# An antibody Fv against an SbsA Ig-like domain

This site on a bacterial SbsA Ig-like domain-containing protein poses a mixed chemical problem. An exposed strand offers backbone hydrogen bonds, a patch of aromatic and methionine side chains lies on one side of it, and polar, charged loops lie on the other. A binder has to cover the greasy surface while replacing the water around the polar groups.

Target sequence: MKTIYYAIFMLTVLNLTACIENDTQPPQVIQTTPKNGSTDVDPSLTKISVTFNESMKDGNWSWAYTTKNQFPEMTGQPTYSNNFTKNTLPVKLEANKTYEIWINSQTQTNFKDQAGNTAIPFKWVFKTK

Starting Fv: VH: EVQLQQSGPELVKPGASVKVSCKASGYTFDGYLYYWVKQSHGKSLEWIGYIQHLPASLSYNQKFKGKATLTVDKSSSTAFMHLNSLTSEDSAVYYCARSREEGGILEEYWGQGTSVTVSS VL: DIVLTQSPASLAVSLGQRATISCKASQSLLLSGKNYLNWYQQKPGQPPKLLIYAASTRASAIPARFSGSGSGTDFTLNIHPVQEEDAATYYCQQTYDGTWTFGGGTKLEIK

Here is the predicted structure of the unmutated complex.
């Protein structure tokens, strides 16, 4: 509902600027690359990323899984960009494979905003061609 | 055989950097968590942060964010802690520990400690 | 930040008697039926040694005279009967919610 209106977008921007001091709202995933639910992902992709609705706490993350074999092979450590709103994981993907990644979980909670609020766990699924 | 070997003592000048290593042999990083602890002479234990390769988790004590950088190298089975912009307040023994919890059983091993002395 | 308060700061206990060490957390450490509270022993010049994890589970090769109890915010380490080699400093540690903190320590001396 709130994503439909430009007024909601402007209010979201105001909330982002006010979140630093008394922010009690959990940060949320707003974008993934590959997009969540994609089924034709190019397996030659070397990086995957998640973007949050606010600046996150630097040096803290949890890229988790429930099934180890559905988590991609890592080729490096995660990094933040875009004023700590985007976290990128270098990977090596296999063809014709379904991946399931959790951005936080009940026990893996290191994605936090700058006020220390824990990001809501986000299930991210995609399949390579 | 299942010992953590930390790099040797460091005597450095203020403003320098050190990189402490924590090497173990004969195992993989999957499911293993490495964490670092500072202990100033006669003081309590102070956690610095932890890093896990898979799942990919990282957490710092905010007091050490910007001071310490944690990395792991899977190919050498080594965890690293880099301390920058050293002052006398950074003089301490630094420990690494490796832990793994599976099936409700926690295994944990500690390195011998690395003394870092920052002399004026 | 979760604060762990240990008491007493030090105690002296006669050989064969009971040592009781308290750790109180500033918030509950209980999540999904597990208490994220550990106990460590440290002797001078040595790294810490894990004694108890999950509040009450003894680590491998730890003698039965070490026992942990408590839940939520209040935790206890008991050592009974106390032996000479138990002279050390004892620390509680929380590992709740991706943050880790140690208590201030309790020094145990044998009379």
């Amino acid at each position: 509902m709130k994503t439909i209106y430009y007024a909601i977008f402007m209010l979201t921007v105001l909330n982002l600027t006010a979140c630093i001091e008394n922010d009690t709202q959990p940060p949320q995933v707003i974008q993934t690359t590959p997009k969540n639910g994609s089924t034709d992902v190019d397996p030659s992709l070397t990086k995957i990323s998640v973007t949050f609705n606010e600046s996150m706490k630097d040096g803290n993350w949890s890229w988790a899984y429930t099934t180890k074999n559905q988590f991609p092979e890592m080729t490096g450590q995660p990094t933040y960009s875009n004023n700590f709103t985007k976290n990128t994981l270098p990977v090596k993907l296999e063809a014709n494979k379904t991946y399931e990644i959790w951005i936080n979980s009940q026990t893996q909670t290191n994605f936090k905003d700058q006020a220390g609020n824990t990001a809501i766990p986000f299930k991210w699924v995609f399949k390579t061609k | 055989e299942v010992q953590l070997q930390q790099s040797g003592p460091e005597l450095v000048k203020p403003g320098a950097s050190v990189k402490v290593s924590c090497k173990a042999s004969g195992y993989t990083f999957d499911g293993y968590l490495y964490y670092w602890v500072k202990q100033s002479h006669g003081k309590s234990l102070e956690w610095i942060g932890y890093i896990q390769h898979l799942p990919a988790s990282l957490s710092y004590n905010q007091k050490f964010k910007g001071k310490a950088t944690l990395t792991v190298d899977k190919s050498s089975s080594t965890a690293f802690m880099h301390l920058n912009s050293l002052t006398s307040e950074d003089s301490a023994v630094y420990y690494c520990a490796r832990s793994r919890e599976e099936g409700g059983i926690l295994e944990e091993y500690w390195g011998q400690g690395t003394s870092v002395t920052v002399s004026s | 930040d979760i604060v762990l308060t240990q008491s007493p700061a030090s105690l002296a206990v006669s050989l064969g008697q009971r040592a009781t060490i308290s750790c109180k957390a500033s918030q509950s450490l209980l999540l999904s039926g597990k208490n994220y509270l550990n106990w460590y022993q440290q002797k001078p010049g040595q790294p810490p040694k894990l004694l108890i994890y999950a509040a009450s589970t003894r680590a491998s090769a730890i003698p039965a005279r070490f026992s942990g109890s408590g839940s939520g915010t209040d935790f206890t380490l008991n050592i009974h009967p106390v032996q000479e080699e138990d002279a050390a400093t004892y620390y509680c540690q929380q590992t709740y919610d991706g943050t880790w903190t140690f208590g201030g320590g309790t020094k145990l001396e044998i009379k």

All structures and binding outcomes here come from computation, and none from measurement. HC and LC mark the binder's heavy and light chains, each numbered sequentially. Every variant is built on the best design so far and compared with it.

## CDR-L1, CDR-H3 and CDR-H1

Here is what LC S32L does to this binder: it lowers predicted affinity. LC Ser32 grazes target Gln106, whereas leucine finds no lasting partner, and the salt bridge from HC Asp30 to target Lys68 also disappears. A small polar side chain may suit this edge better than a greasy one. The serine stays.

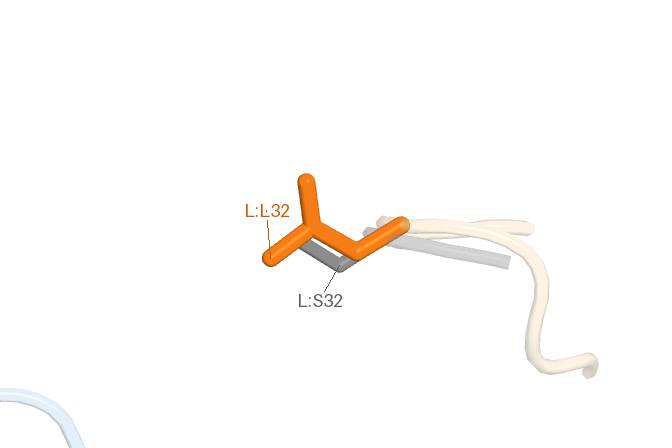
LC S32L, with the old binder overlaid on the new pose, the old side chain gray and the new one orange; target residues, blue in close-ups, are too distant to be drawn. Each close-up shows one of several predicted models, with close polar atoms joined by dashes; the text goes by what most predictions agree on, which may be fewer bonds.

The HC I105T variant comes out as inconsequential for predicted binding. Neither isoleucine nor threonine at this CDR-H3 position holds a contact with the target, and the mutation is not kept.

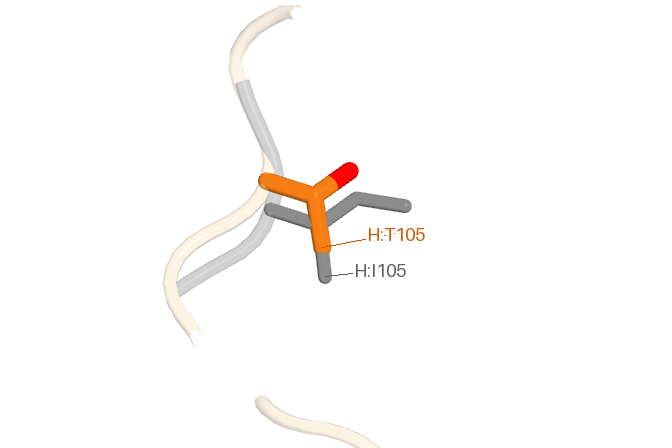
HC I105T, with no target residue near enough to show.

LC L31K counts as neutral for predicted binding. Like the leucine it replaces, the CDR-L1 lysine has no stable partner on the target, so the starting design remains the reference.

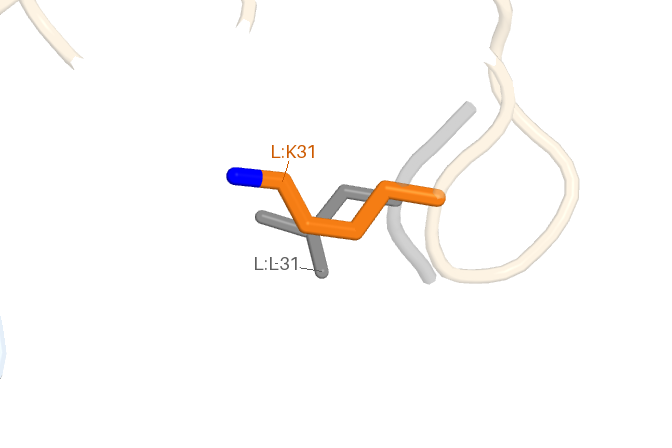
LC L31K, with the old binder overlaid on the new pose and no target residue in range.

HC Y32D strengthens predicted binding. Neither side chain at this CDR-H1 position makes a persistent target contact, so the contacts do not explain the gain. The variant becomes the best design so far.

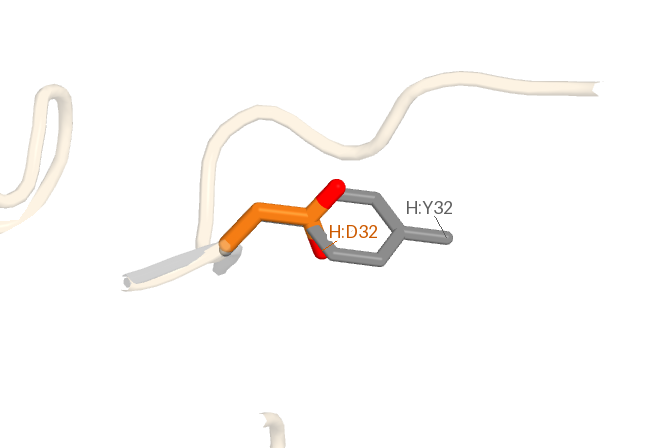
HC Y32D, with no target residue close enough to draw.

## The CDR-H2 strand and the light-chain edge

The predicted binding verdict for HC S57G is much worsened. HC Ser57 hydrogen-bonds to target Ser62 and Gln108, from within the stretch of CDR-H2 that pairs with the target's strand. With glycine, the complex cannot be placed with confidence. Losing the hydroxyl and loosening the backbone could both contribute, and the serine is retained.

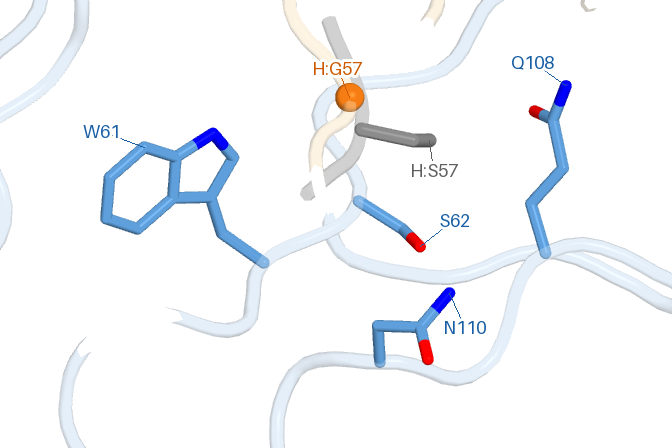
HC S57G with target Trp61, Ser62, Gln108 and Asn110.

Following LC D97E, the modelled complex is about equally stable. LC Asp97, in CDR-L3, hydrogen-bonds to target Thr109 and holds target Lys112 through a salt bridge and a backbone hydrogen bond. The longer glutamate only brushes Thr109. The contacts do not show why this costs so little, and the mutation is set aside.

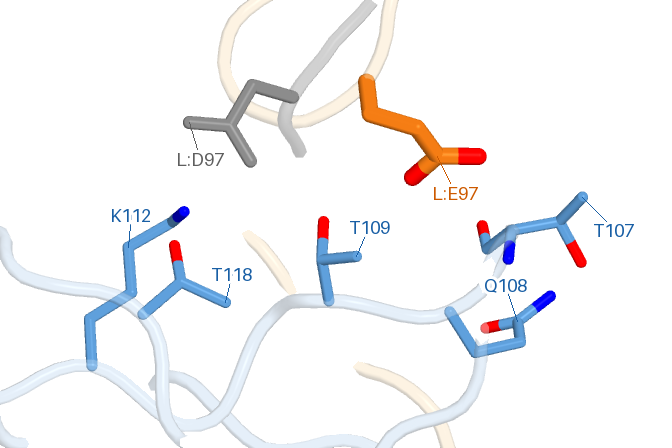
LC D97E with target Thr107, Gln108, Thr109, Lys112 and Thr118.

LC L31K, now on the HC Y32D background, raises predicted affinity. Here the leucine lightly touches target Gln106 and the lysine has no regular contact, while HC Asp30 gains packing against target Lys68. Any benefit appears indirect, and the earlier neutral result suggests that it depends on context. The best design so far now carries both mutations.

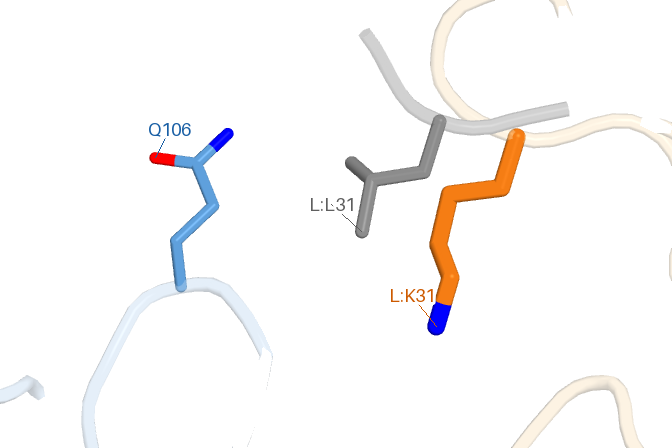
LC L31K beside target Gln106.

The HC Y50I variant is predicted to be strongly detrimental. HC Tyr50, in CDR-H2, hydrogen-bonds to target Asn110, which the shorter, nonpolar isoleucine scarcely reaches. The backbone hydrogen bond between HC Tyr60 and target Asn60 goes too. The position probably needs both reach and a polar tip, and the tyrosine stays.

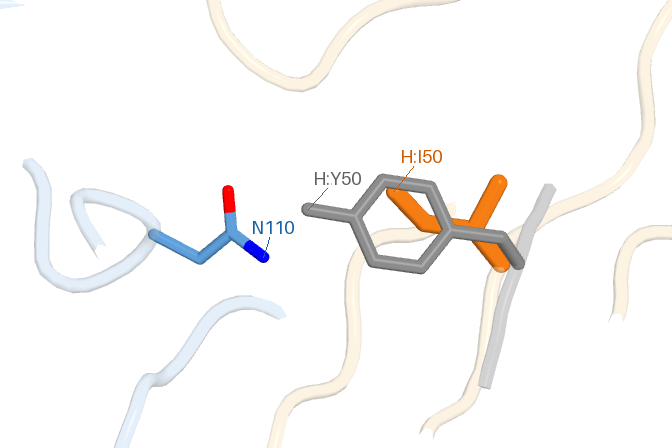
HC Y50I beside target Asn110.

HC S57V counts as a heavy loser for predicted binding. Valine packs against target Ser62 but cannot replace the serine's hydrogen bonds to Ser62 and Gln108. HC Leu58 also loses its backbone hydrogen bond to target Asn110, and LC Asp97 its salt bridge to target Lys112. Glycine and valine both lack the hydroxyl, which points to that group as the reason to keep serine.

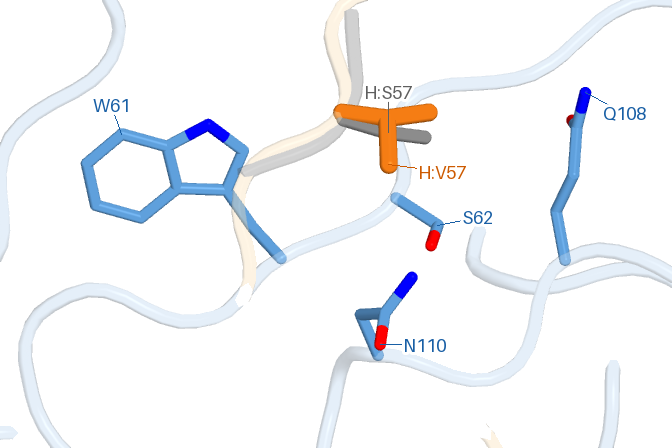
HC S57V with target Trp61, Ser62, Gln108 and Asn110.

## Target Lys68 and the hydrophobic patch

HC D30Y weakens predicted binding. HC Asp30, in CDR-H1, packs against the target's helical Lys68 and forms a salt bridge with it, while the uncharged tyrosine makes only glancing contact. The missing charge pair is the likely cost, and the aspartate is kept.

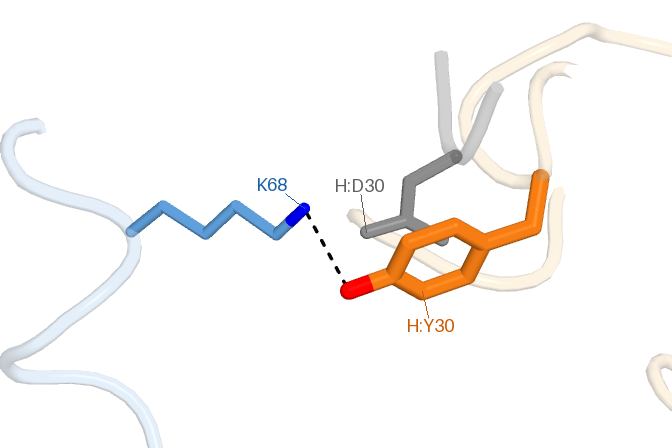
HC D30Y beside target Lys68.

For HC P55W, predicted binding is sharply worsened. HC Pro55, in CDR-H2, nestles against target Ala64, Tyr65 and Gln108. Tryptophan instead lies against target Met74, Gly76 and Gln77 and makes a backbone hydrogen bond to target Trp61.

Its neighbours rearrange too. HC Leu54 leaves target Tyr65 and Phe71 for Met74, HC His53 moves onto Tyr65, and HC Lys65 stops packing on target Asp58. The large ring seems to force a different fit that the new contacts cannot pay for, so the proline stays.

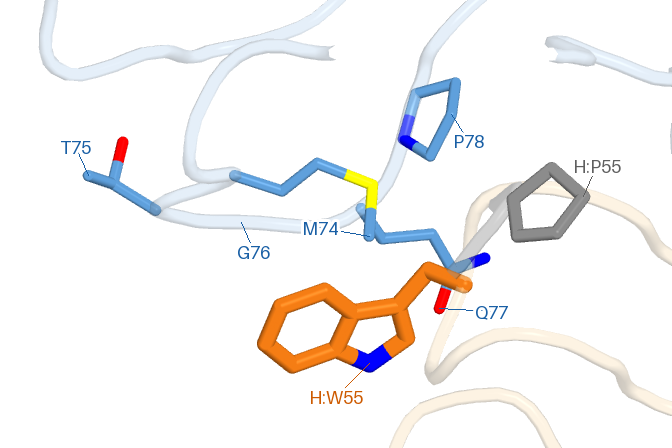
HC P55W, with the old binder overlaid on the new pose, near target Met74, Thr75, Gly76, Gln77 and Pro78.

Following HC L54W, the complex is predicted to be about as stable as before. HC Leu54 rests on target Tyr65, Lys68 and Phe71. Tryptophan keeps these partners, adds target Met74 and hydrogen-bonds to the backbone of target Pro72, and nearby CDR-H2 residues gain contacts as well. However, HC Asp30 loses its hold on Lys68, and HC Pro55 loses target Gln108. Gains and losses plausibly cancel, and leucine is retained.

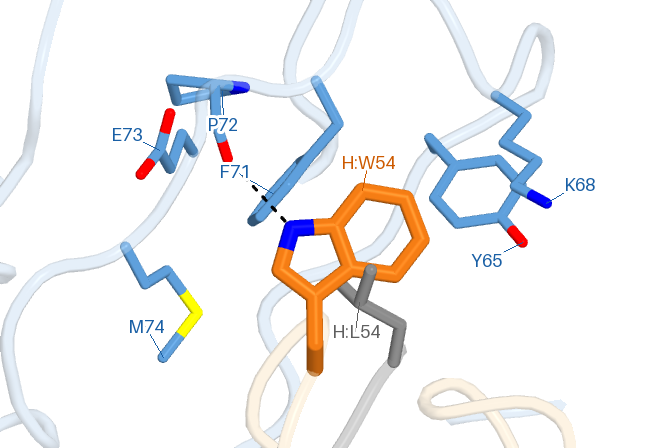
HC L54W with target Tyr65, Lys68, Phe71, Pro72, Glu73 and Met74.

## CDR-H2 packing and CDR-L3

HC L58I keeps predicted affinity about unchanged. Like leucine, isoleucine packs on target Trp61, pairs with its backbone and makes a backbone hydrogen bond to target Asn110, though it gives up target Gly59. HC Ser57 gains a hydrogen bond to Asn110, while HC Lys74 comes near the like-charged target Lys68. The preserved backbone bonds may explain the tolerance. The mutation is not carried forward.

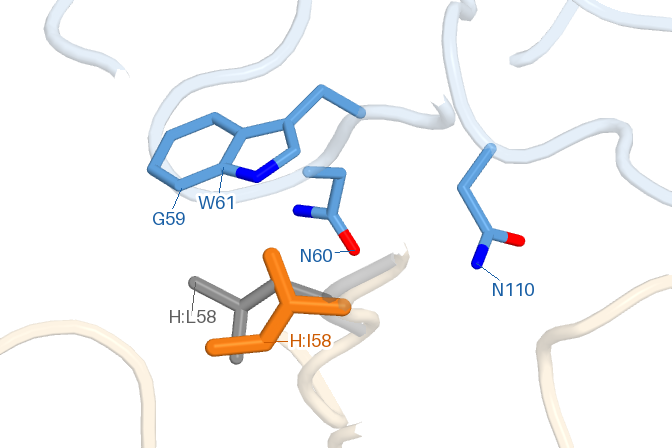
HC L58I with target Gly59, Asn60, Trp61 and Asn110.

The LC D97E variant, on a background that now includes LC L31K, is predicted to be beneficial. Aspartate hydrogen-bonds to target Thr109 and forms a salt bridge with target Lys112. Glutamate gives up the salt bridge but makes backbone hydrogen bonds with both residues and reaches target Thr118. LC Lys31 also gains a hydrogen bond to the backbone of target Gln106. This wider network, absent when the mutation was neutral, may account for the gain. The variant becomes the best design so far.

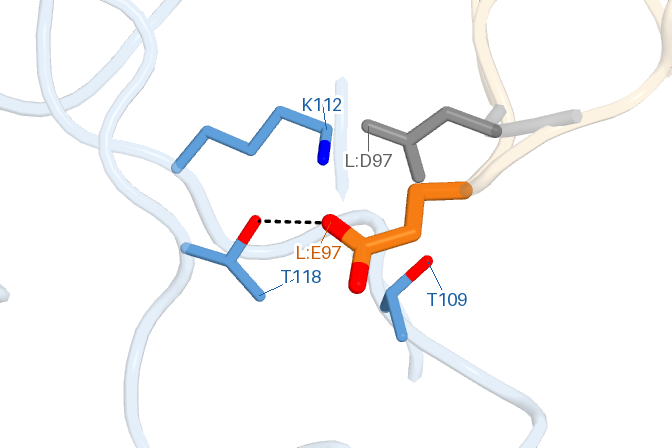
LC D97E with target Thr109, Lys112 and Thr118.

HC L54K counts as a loser for predicted binding. In this background, leucine covers target Tyr65, Lys68, Phe71 and Met74. Lysine keeps the aromatic partners and adds a backbone hydrogen bond to Tyr65, but loses Lys68 and Met74. HC His53 also leaves Met74, although HC Ala56 gains packing on target Trp63. Since tryptophan is tolerated, the likely problem is a positive charge on a greasy patch next to Lys68. Leucine stays.

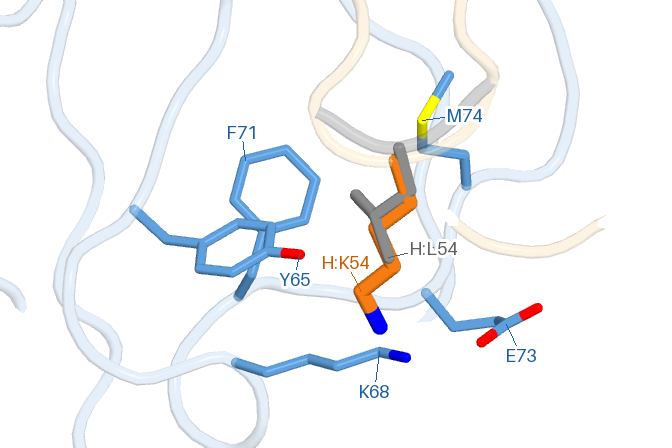
HC L54K with target Tyr65, Lys68, Phe71, Glu73 and Met74.

LC T99D greatly weakens predicted binding. LC Thr99, in CDR-L3, only skims target Lys112, and aspartate forms no salt bridge or other stable contact there. The heavy-chain framework also loosens: HC Tyr60 loses its backbone hydrogen bond to target Asn60, HC Gln62 its packing on target Lys57, and HC Lys65 its salt bridge with target Asp58. The new charge may disturb the overall pose, and threonine is kept.

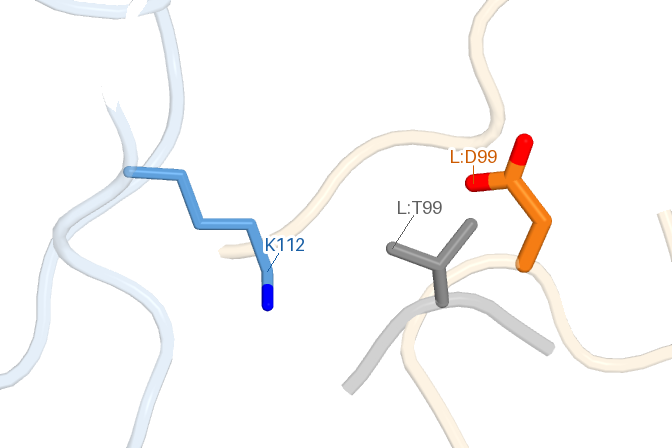
LC T99D beside target Lys112.

## The interface as a whole

The best design overall carries HC Y32D and LC L31K/D97E. It is predicted to bind far better than the starting Fv, with a confidently modelled interface.

Final Fv: VH: EVQLQQSGPELVKPGASVKVSCKASGYTFDGDLYYWVKQSHGKSLEWIGYIQHLPASLSYNQKFKGKATLTVDKSSSTAFMHLNSLTSEDSAVYYCARSREEGGILEEYWGQGTSVTVSS VL: DIVLTQSPASLAVSLGQRATISCKASQSLLKSGKNYLNWYQQKPGQPPKLLIYAASTRASAIPARFSGSGSGTDFTLNIHPVQEEDAATYYCQQTYEGTWTFGGGTKLEIK

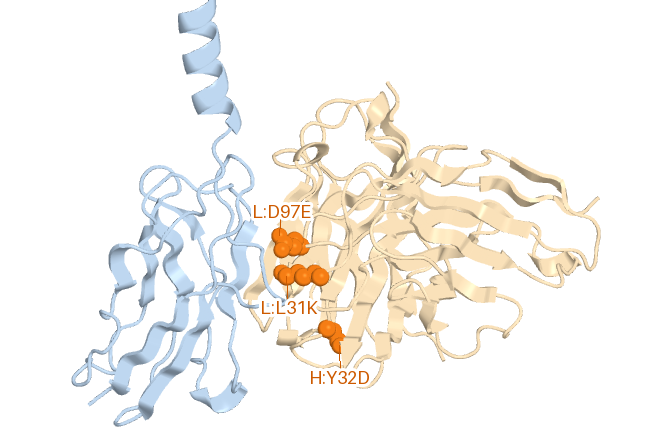
The whole final complex, with the target pale blue, the binder pale orange and the side chains that differ from the start as orange spheres.

The predictions favor an interface carried by CDR-H2, with HC Ala56 and Leu58 pairing their backbones with target Trp63 and Trp61. This core prefers a small hydroxyl at HC 57 for target Ser62 and Gln108, tyrosine at HC 50 for target Asn110, and compact proline at HC 55. HC 54 suits leucine or tryptophan against target Tyr65 and Phe71, and HC 58 accepts leucine or isoleucine.

Around the core, they favor an acid at HC 30 facing target Lys68, serine at LC 32 and intact framework contacts with target Lys57 to Asn60. Aspartate at HC 32 helps without a direct contact, while lysine at LC 31 and glutamate at LC 97 help only once the earlier mutations are in place. The changes to avoid are removing the hydroxyl at HC 50 or 57, adding bulk at HC 55, placing a positive charge at HC 54 and putting an acid at LC 99.